Interviewer: The target is thiol reductase thioredoxin from Gracilibacillus.

Target sequence: MNEFGSIYYQEDLDHLIQNHTLSLLFVSQKNCSVCQSLLPLIKQVMQKYPMVKLGYIRADQFPSIAGIYSIFTAPAVLFFVEGKEYFRDVRFVPIQAFSEKVNKIYSHFY

Starting minibinder: PDLFGVDEEGLSPEEREAVRRLARKFRAMLRRRARRRMRENPGMSEREAIRRLRRLYAAYIRASMRQVVREVRAAQ

Backbone model:
């Protein structure tokens, strides 16, 4: 079962992104009810794509993430293909459009 | 039009517009996802698909509506 792993350090973030064909990063924040309600819906979408590696970041517990990836609002969902950011969705993530983007990419690889 | 239970009474004109804009986005999202479910489950009506998806997304939509109001208020 594909699960989100919590990431606190740059080395682990770099490993997720650089060493996997497809990866997804969910960036949350302290006291973010939109984040809390969105996460289970994203988890449900990602059950169909087990080869995508999943990372979870609380931005308040990894403050440098904002500067490195230009993340200034939460939630943020960033999708990486072969080490490069392919798309992101922020704040009020359009779940059907997100799901369609993931499906297209995944179908090219699997 | 469906505003997902948001009470417009007590909202400023700017807050009402933000809520209405976000509601339009959520209605469009629900319809698009409902049509996918109908293709996957012949015989399911759009009304039934939307009803089920509204239940699934209720917490997310509610949290998002509250957040957009807070954002407009913080900008004033």
């Amino acid at each position: 079962m594909n699960e989100f792993g919590s990431i606190y350090y740059q080395e682990d973030l770099d490993h997720l992104i650089q060493n996997h064909t497809l990866s997804l990063l969910f960036v949350s924040q302290k006291n973010c009810s939109v984040c809390q309600s969105l996460l289970p819906l994203i988890k449900q979408v990602m059950q169909k794509y087990p080869m995508v590696k999943l990372g979870y970041i609380r931005a308040d517990q990894f403050p440098s993430i904002a500067g490195i990836y230009s993340i200034f609002t939460a939630p943020a969902v960033l999708f990486f293909v072969e080490g490069k950011e392919y798309f992101r969705d922020v704040r009020f993530v359009p779940i059907q459009a997100f799901s369609e983007k993931v499906n297209k990419i995944y179908s090219h690889f699997y | 039009p469906d505003l997902f239970g948001v009470d417009e009474e007590g909202l400023s004109p700017e807050e009402r517009e933000a809520v209405r804009r976000l509601a339009r986005k959520f209605r469009a999202m629900l319809r698009r996802r409902a049509r996918r479910r109908m293709r996957e489950n012949p015989g399911m009506s759009e009304r039934e698909a939307i009803r089920r998806l509204r239940r699934l997304y209720a917490a997310y939509i509610r949290a998002s509506m509250r957040q957009v109001v807070r954002e407009v208020r913080a900008a004033q």

Designer: All structures and binding effects here are computed predictions, not measurements.

Interviewer: The binder's Arg36, on its first helix, sits near the target's Lys48. What's the binding outcome of R36E?

Designer: A predicted improvement, so this mutant becomes the reference. Glu36 only grazes the target's Gln96, and the binder's Arg33 loses its hydrogen bond and packing there. The gain probably comes from removing a positive charge that repels Lys48.

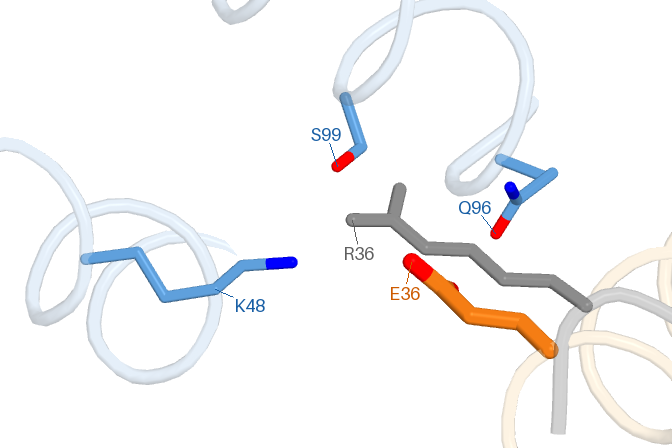
R36E near the target's Lys48, Gln96 and Ser99, with the old side chain gray, the new one orange and target residues blue. In every panel, a dashed line is a polar contact in that particular model; the description keeps to bonds found in a majority of the models.

Interviewer: Tyr57, on the binder's second helix, rests against the target's Leu41 and Ile95. Is Y57R an improvement or a regression over the reference?

Designer: A large predicted regression, with no reliable placement of the binder. Arginine likely suits these hydrophobic residues poorly, offering a flexible, charged chain in place of a flat ring.

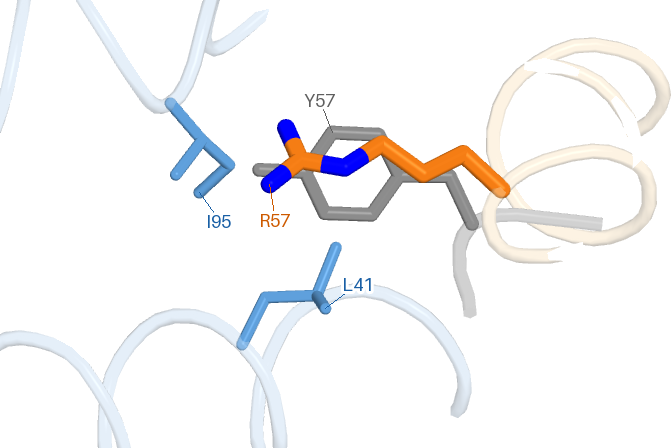
Y57R beside the target's Leu41 and Ile95.

Interviewer: The binder's Tyr60 contacts the target's Val34, Ser37, Leu38, Leu41, Phe92 and Ile95, and hydrogen-bonds to the Val93 backbone. Does Y60E improve or worsen binding?

Designer: It worsens predicted binding sharply, leaving the binder's position uncertain. Glutamate would give up the ring and bury a charge in a mostly nonpolar pocket.

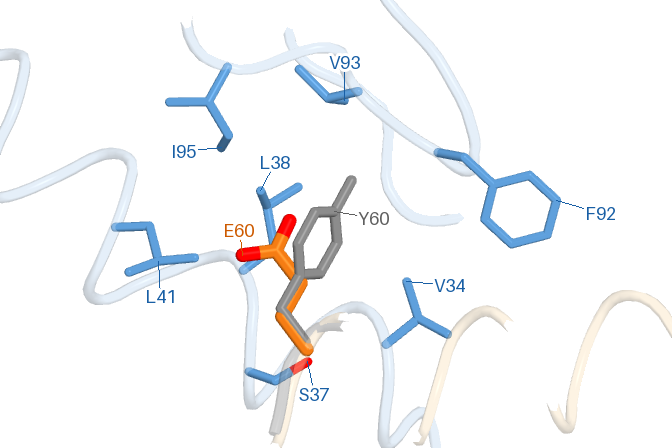
Y60E laid onto the reference pose, among the target's Val34, Ser37, Leu38, Leu41, Phe92, Val93 and Ile95.

Interviewer: Leu56, on the binder's second helix, leans on the target's Leu41. Verdict on L56I?

Designer: Detrimental, by the prediction. Ile56 hardly reaches Leu41. Isoleucine is just as hydrophobic, but it branches closer to the backbone, which may hold its bulk too far from the target.

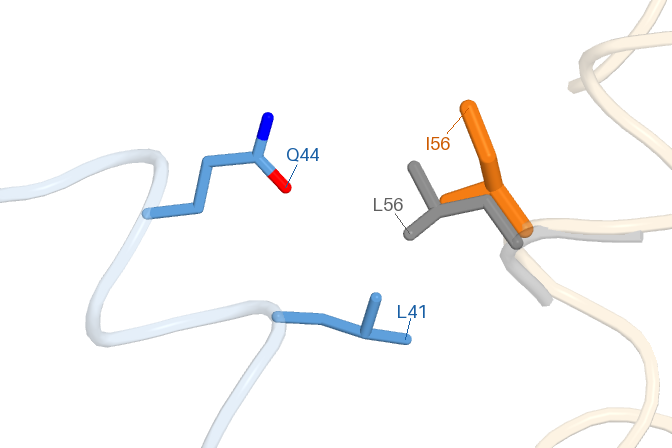
L56I near the target's Leu41 and Gln44.

Interviewer: Leu22, on the binder's first helix, lies against the target's Phe92. What does L22V do to binding?

Designer: A large predicted reduction, and no convincing complex emerges. Valine is shorter and less comfortable in a helix, so leucine's particular shape may matter for meeting Phe92 or supporting the binder's fold.

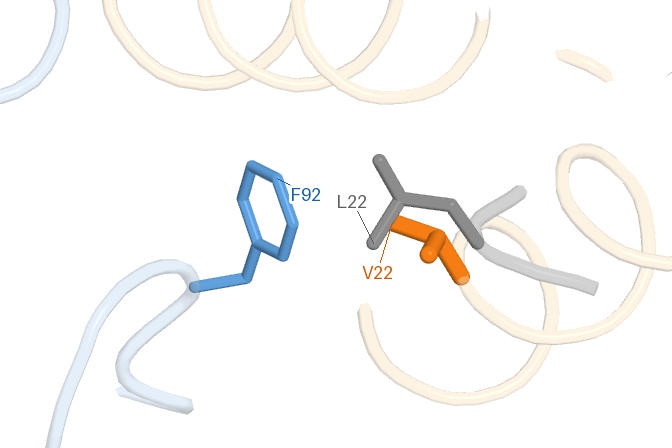
L22V beside the target's Phe92.

Interviewer: Further along that helix, Arg33 now just brushes the target's Gln96. Is R33E a step forward or back?

Designer: A large predicted step forward, giving a new reference, R33E/R36E. Glu33 nestles against Gln96 and hydrogen-bonds to its backbone. The binder's Lys25, Phe26 and Met29 gain contact with the target's Phe92, while Met29 and Tyr60 leave Ile95, and Arg32 leaves Gln96. Glutamate can accept a hydrogen bond from a backbone NH, which arginine's side chain cannot, and that may help reseat the helix.

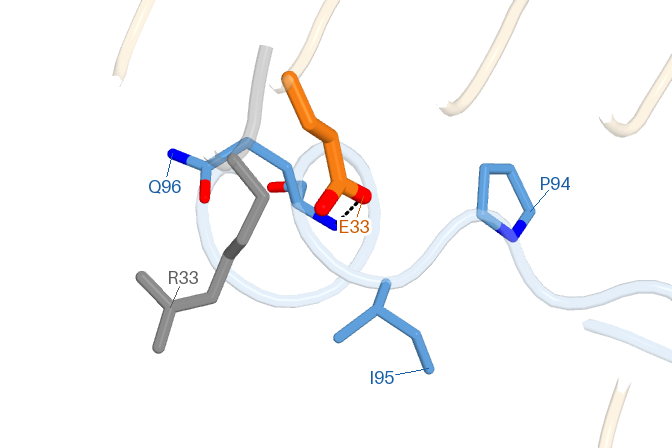
R33E beside the target's Pro94, Ile95 and Gln96.

Interviewer: The binder's Tyr60 now sits against the target's Val34, Ser37, Leu38 and Leu41, with hydrogen bonds to the backbone of Arg91 and Val93. Can you tell me whether Y60F helps or hurts?

Designer: It hurts badly in the prediction. Phe60 keeps that packing and adds the target's Phe92 and Ile95, but has no hydroxyl for the backbone bonds. The binder's Lys25 also loses Phe92, and Glu33 loses its bond to Gln96. The hydroxyl seems to anchor the pose in a way extra packing cannot replace.

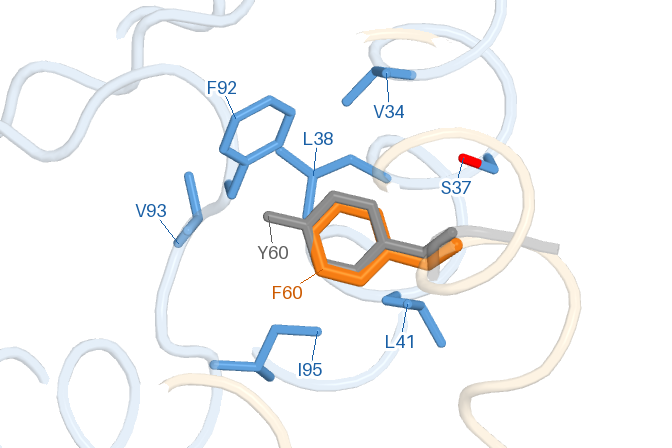
Y60F among the target's Val34, Ser37, Leu38, Leu41, Phe92, Val93 and Ile95.

Interviewer: The binder's Glu36 now lies near a like charge, the target's Glu100. Verdict on E36L?

Designer: Detrimental to predicted binding, although Leu36 removes that pairing and packs against the target's Gln96. The contacts don't explain it. Since glutamate beats both arginine and leucine here, negative charge may be useful on this arginine-rich helix.

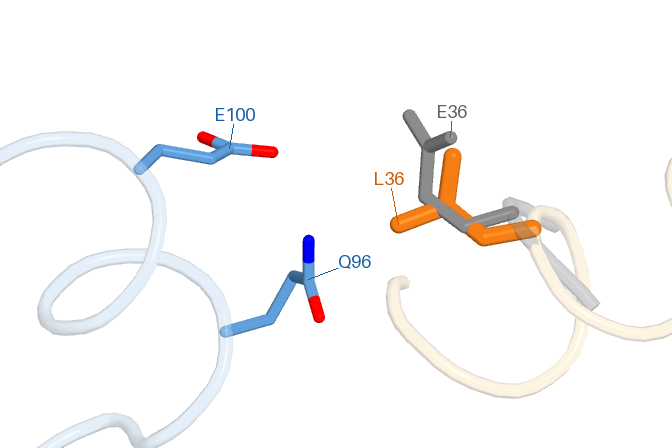
E36L near the target's Gln96 and Glu100.

Interviewer: The binder's Leu22 now makes only slight contact with the target's Phe92. What's the outcome of L22W?

Designer: A large drop in predicted binding. Trp22 finds no consistent partner on the target, and the binder's Tyr60 slips off Ser37 and Leu41. The binder's Tyr57 gains a hydrogen bond to the target's Ile95 backbone, while its Glu40 approaches the like-charged Glu100. With both smaller and larger residues faring badly, leucine may help set how the helices sit.

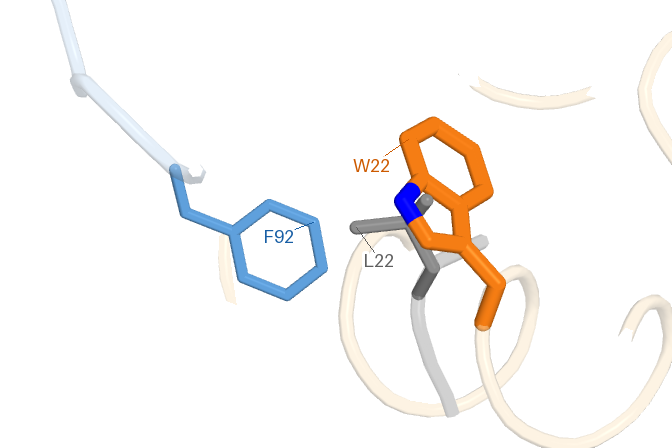
L22W near the target's Phe92.

Interviewer: Back to the binder's Tyr60, with its pocket contacts and bonds to the target's Arg91 and Val93 backbone. Is Y60S an improvement or a regression?

Designer: A severe predicted regression, with no dependable binding pose. Serine has a hydroxyl, but is presumably too short to fill the pocket or reach that backbone. The site appears to need ring and hydroxyl together.

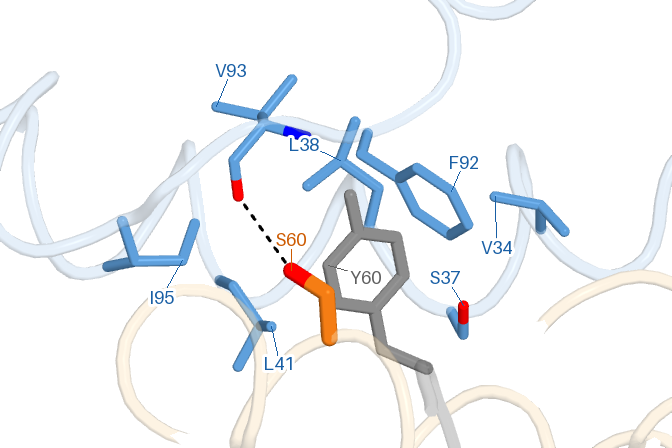
Y60S among the target's Val34, Ser37, Leu38, Leu41, Phe92, Val93 and Ile95.

Interviewer: The binder's Leu56 still rests on the target's Leu41. Does L56F improve or worsen binding?

Designer: It improves predicted binding, making R33E/R36E/L56F the reference. Phe56 covers the target's Ile95 as well as Leu41, and the neighbouring Tyr57 gains a hydrogen bond to the Ile95 backbone. Reach probably matters here: the ring spans a patch that leucine partly covers and isoleucine nearly misses.

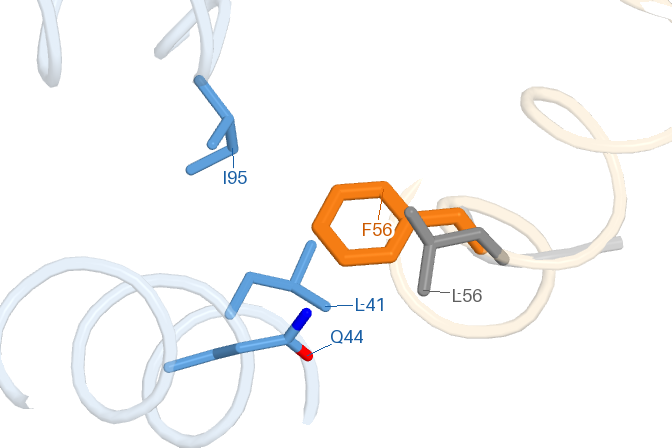
L56F beside the target's Leu41, Gln44 and Ile95.

Interviewer: So the binder's Tyr57 has that backbone bond, plus packing with the target's Leu41 and Ile95. Verdict on Y57M?

Designer: Strongly detrimental in the prediction, which no longer settles on a pose. Methionine is hydrophobic but lacks the ring and hydroxyl. Taken with arginine, this suggests a long, flexible chain cannot stand in for tyrosine, charged or not.

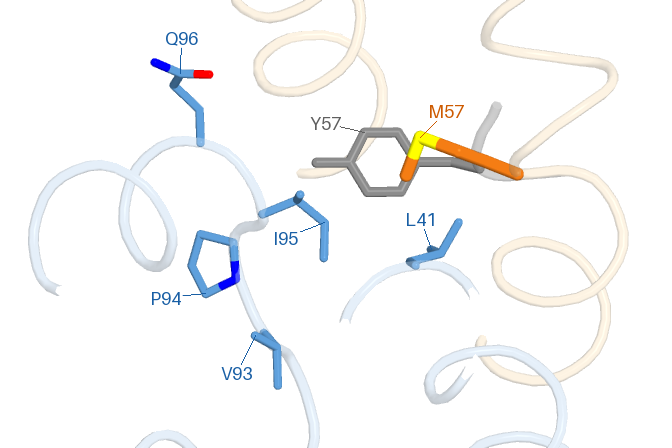
Y57M near the target's Leu41, Val93, Pro94, Ile95 and Gln96.

Interviewer: Glu71, late in the binder's second helix, forms a salt bridge with the target's Arg91. What's the binding outcome of E71D?

Designer: No meaningful predicted shift, so the reference keeps glutamate. Asp71 makes the same bridge, perhaps because the flexible arginine can accommodate a shorter partner.

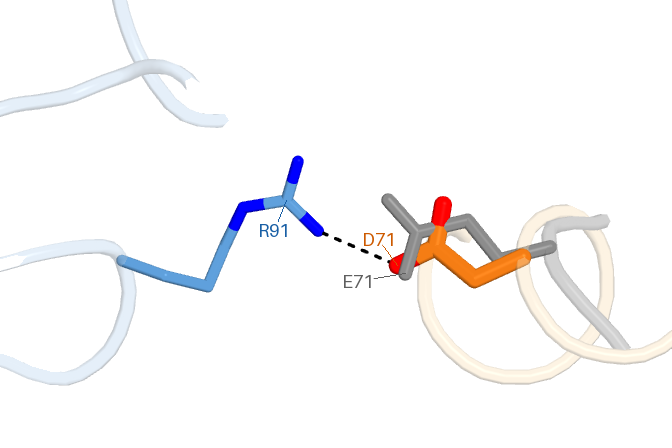
E71D beside the target's Arg91.

Interviewer: The binder's Ala63 touches the target's Ser33 and Val34. Is A63F better or worse than the reference?

Designer: Neither; it is predicted to perform on par, and alanine stays. Phe63 meets the same residues, suggesting there is room for a ring but little for it to gain.

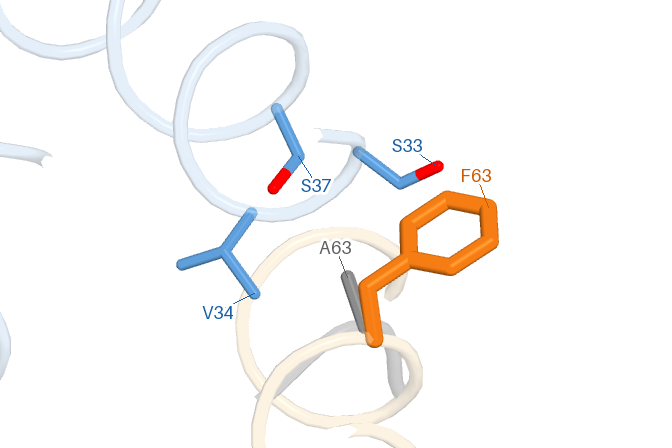
A63F near the target's Ser33, Val34 and Ser37.

Interviewer: Next door, the binder's Ser64 lightly touches the target's Val34. Does S64K strengthen or weaken binding?

Designer: It greatly weakens predicted binding, and the binder cannot be placed with confidence. Serine's slight contact doesn't account for that. A long, positive lysine may crowd a tight space or repel the target's Arg91.

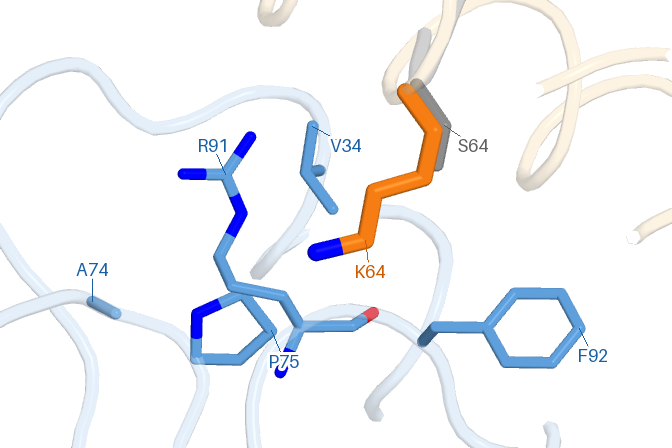
S64K laid onto the reference pose, near the target's Val34, Ala74, Pro75, Arg91 and Phe92.

Interviewer: Ala59, on the same binder helix, skims the target's Ser37. Verdict on A59R?

Designer: Neutral in the prediction, so it isn't carried forward. Arg59 also just skims Ser37, and its extra length probably points into solvent.

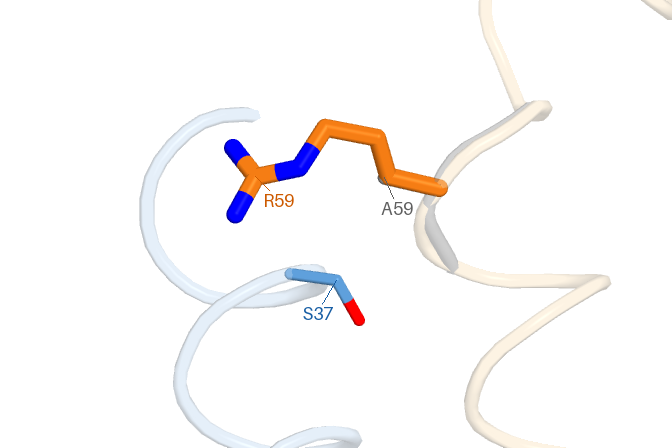
A59R near the target's Ser37.

Interviewer: Which design comes out best overall?

Designer: R33E/R36E/L56F, which has a confidently modelled interface and is predicted to bind far better than the start.

Final sequence: PDLFGVDEEGLSPEEREAVRRLARKFRAMLRREARERMRENPGMSEREAIRRLRRFYAAYIRASMRQVVREVRAAQ

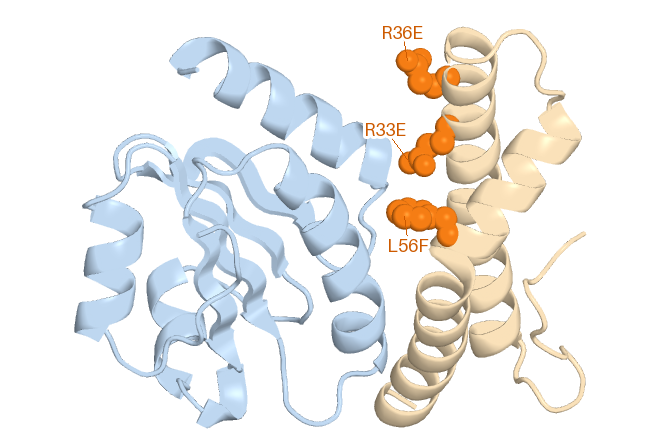
The whole final complex, with the target pale blue, the binder pale orange and side chains that differ from the start as orange spheres.

Interviewer: What does this target want from a binder?

Designer: The predictions favor aromatic packing joined to backbone hydrogen bonds. The binder's Tyr60 fills the pocket lined by the target's Val34, Ser37, Leu38 and Leu41, and bonds to the backbone of Arg91 and Val93. The binder's Phe56 and Tyr57 cover Leu41 and Ile95, with Tyr57 also bonding to the Ile95 backbone.

On the binder's first helix, they favor Glu33 bonding to the target's backbone at Ile95 and Gln96, glutamate at 36 and leucine at 22, while Lys25, Phe26 and Met29 gather around the target's Phe92. Either acidic residue at binder position 71 serves the target's Arg91, and positions 59 and 63 tolerate the larger residues tried.

They argue against replacing either tyrosine, even with phenylalanine at 60, and against arginine at 33 or 36, leucine at 36, isoleucine at 56, valine or tryptophan at 22, and lysine at 64. As positions 22 and 64 show, a residue with little target contact is not necessarily free to change.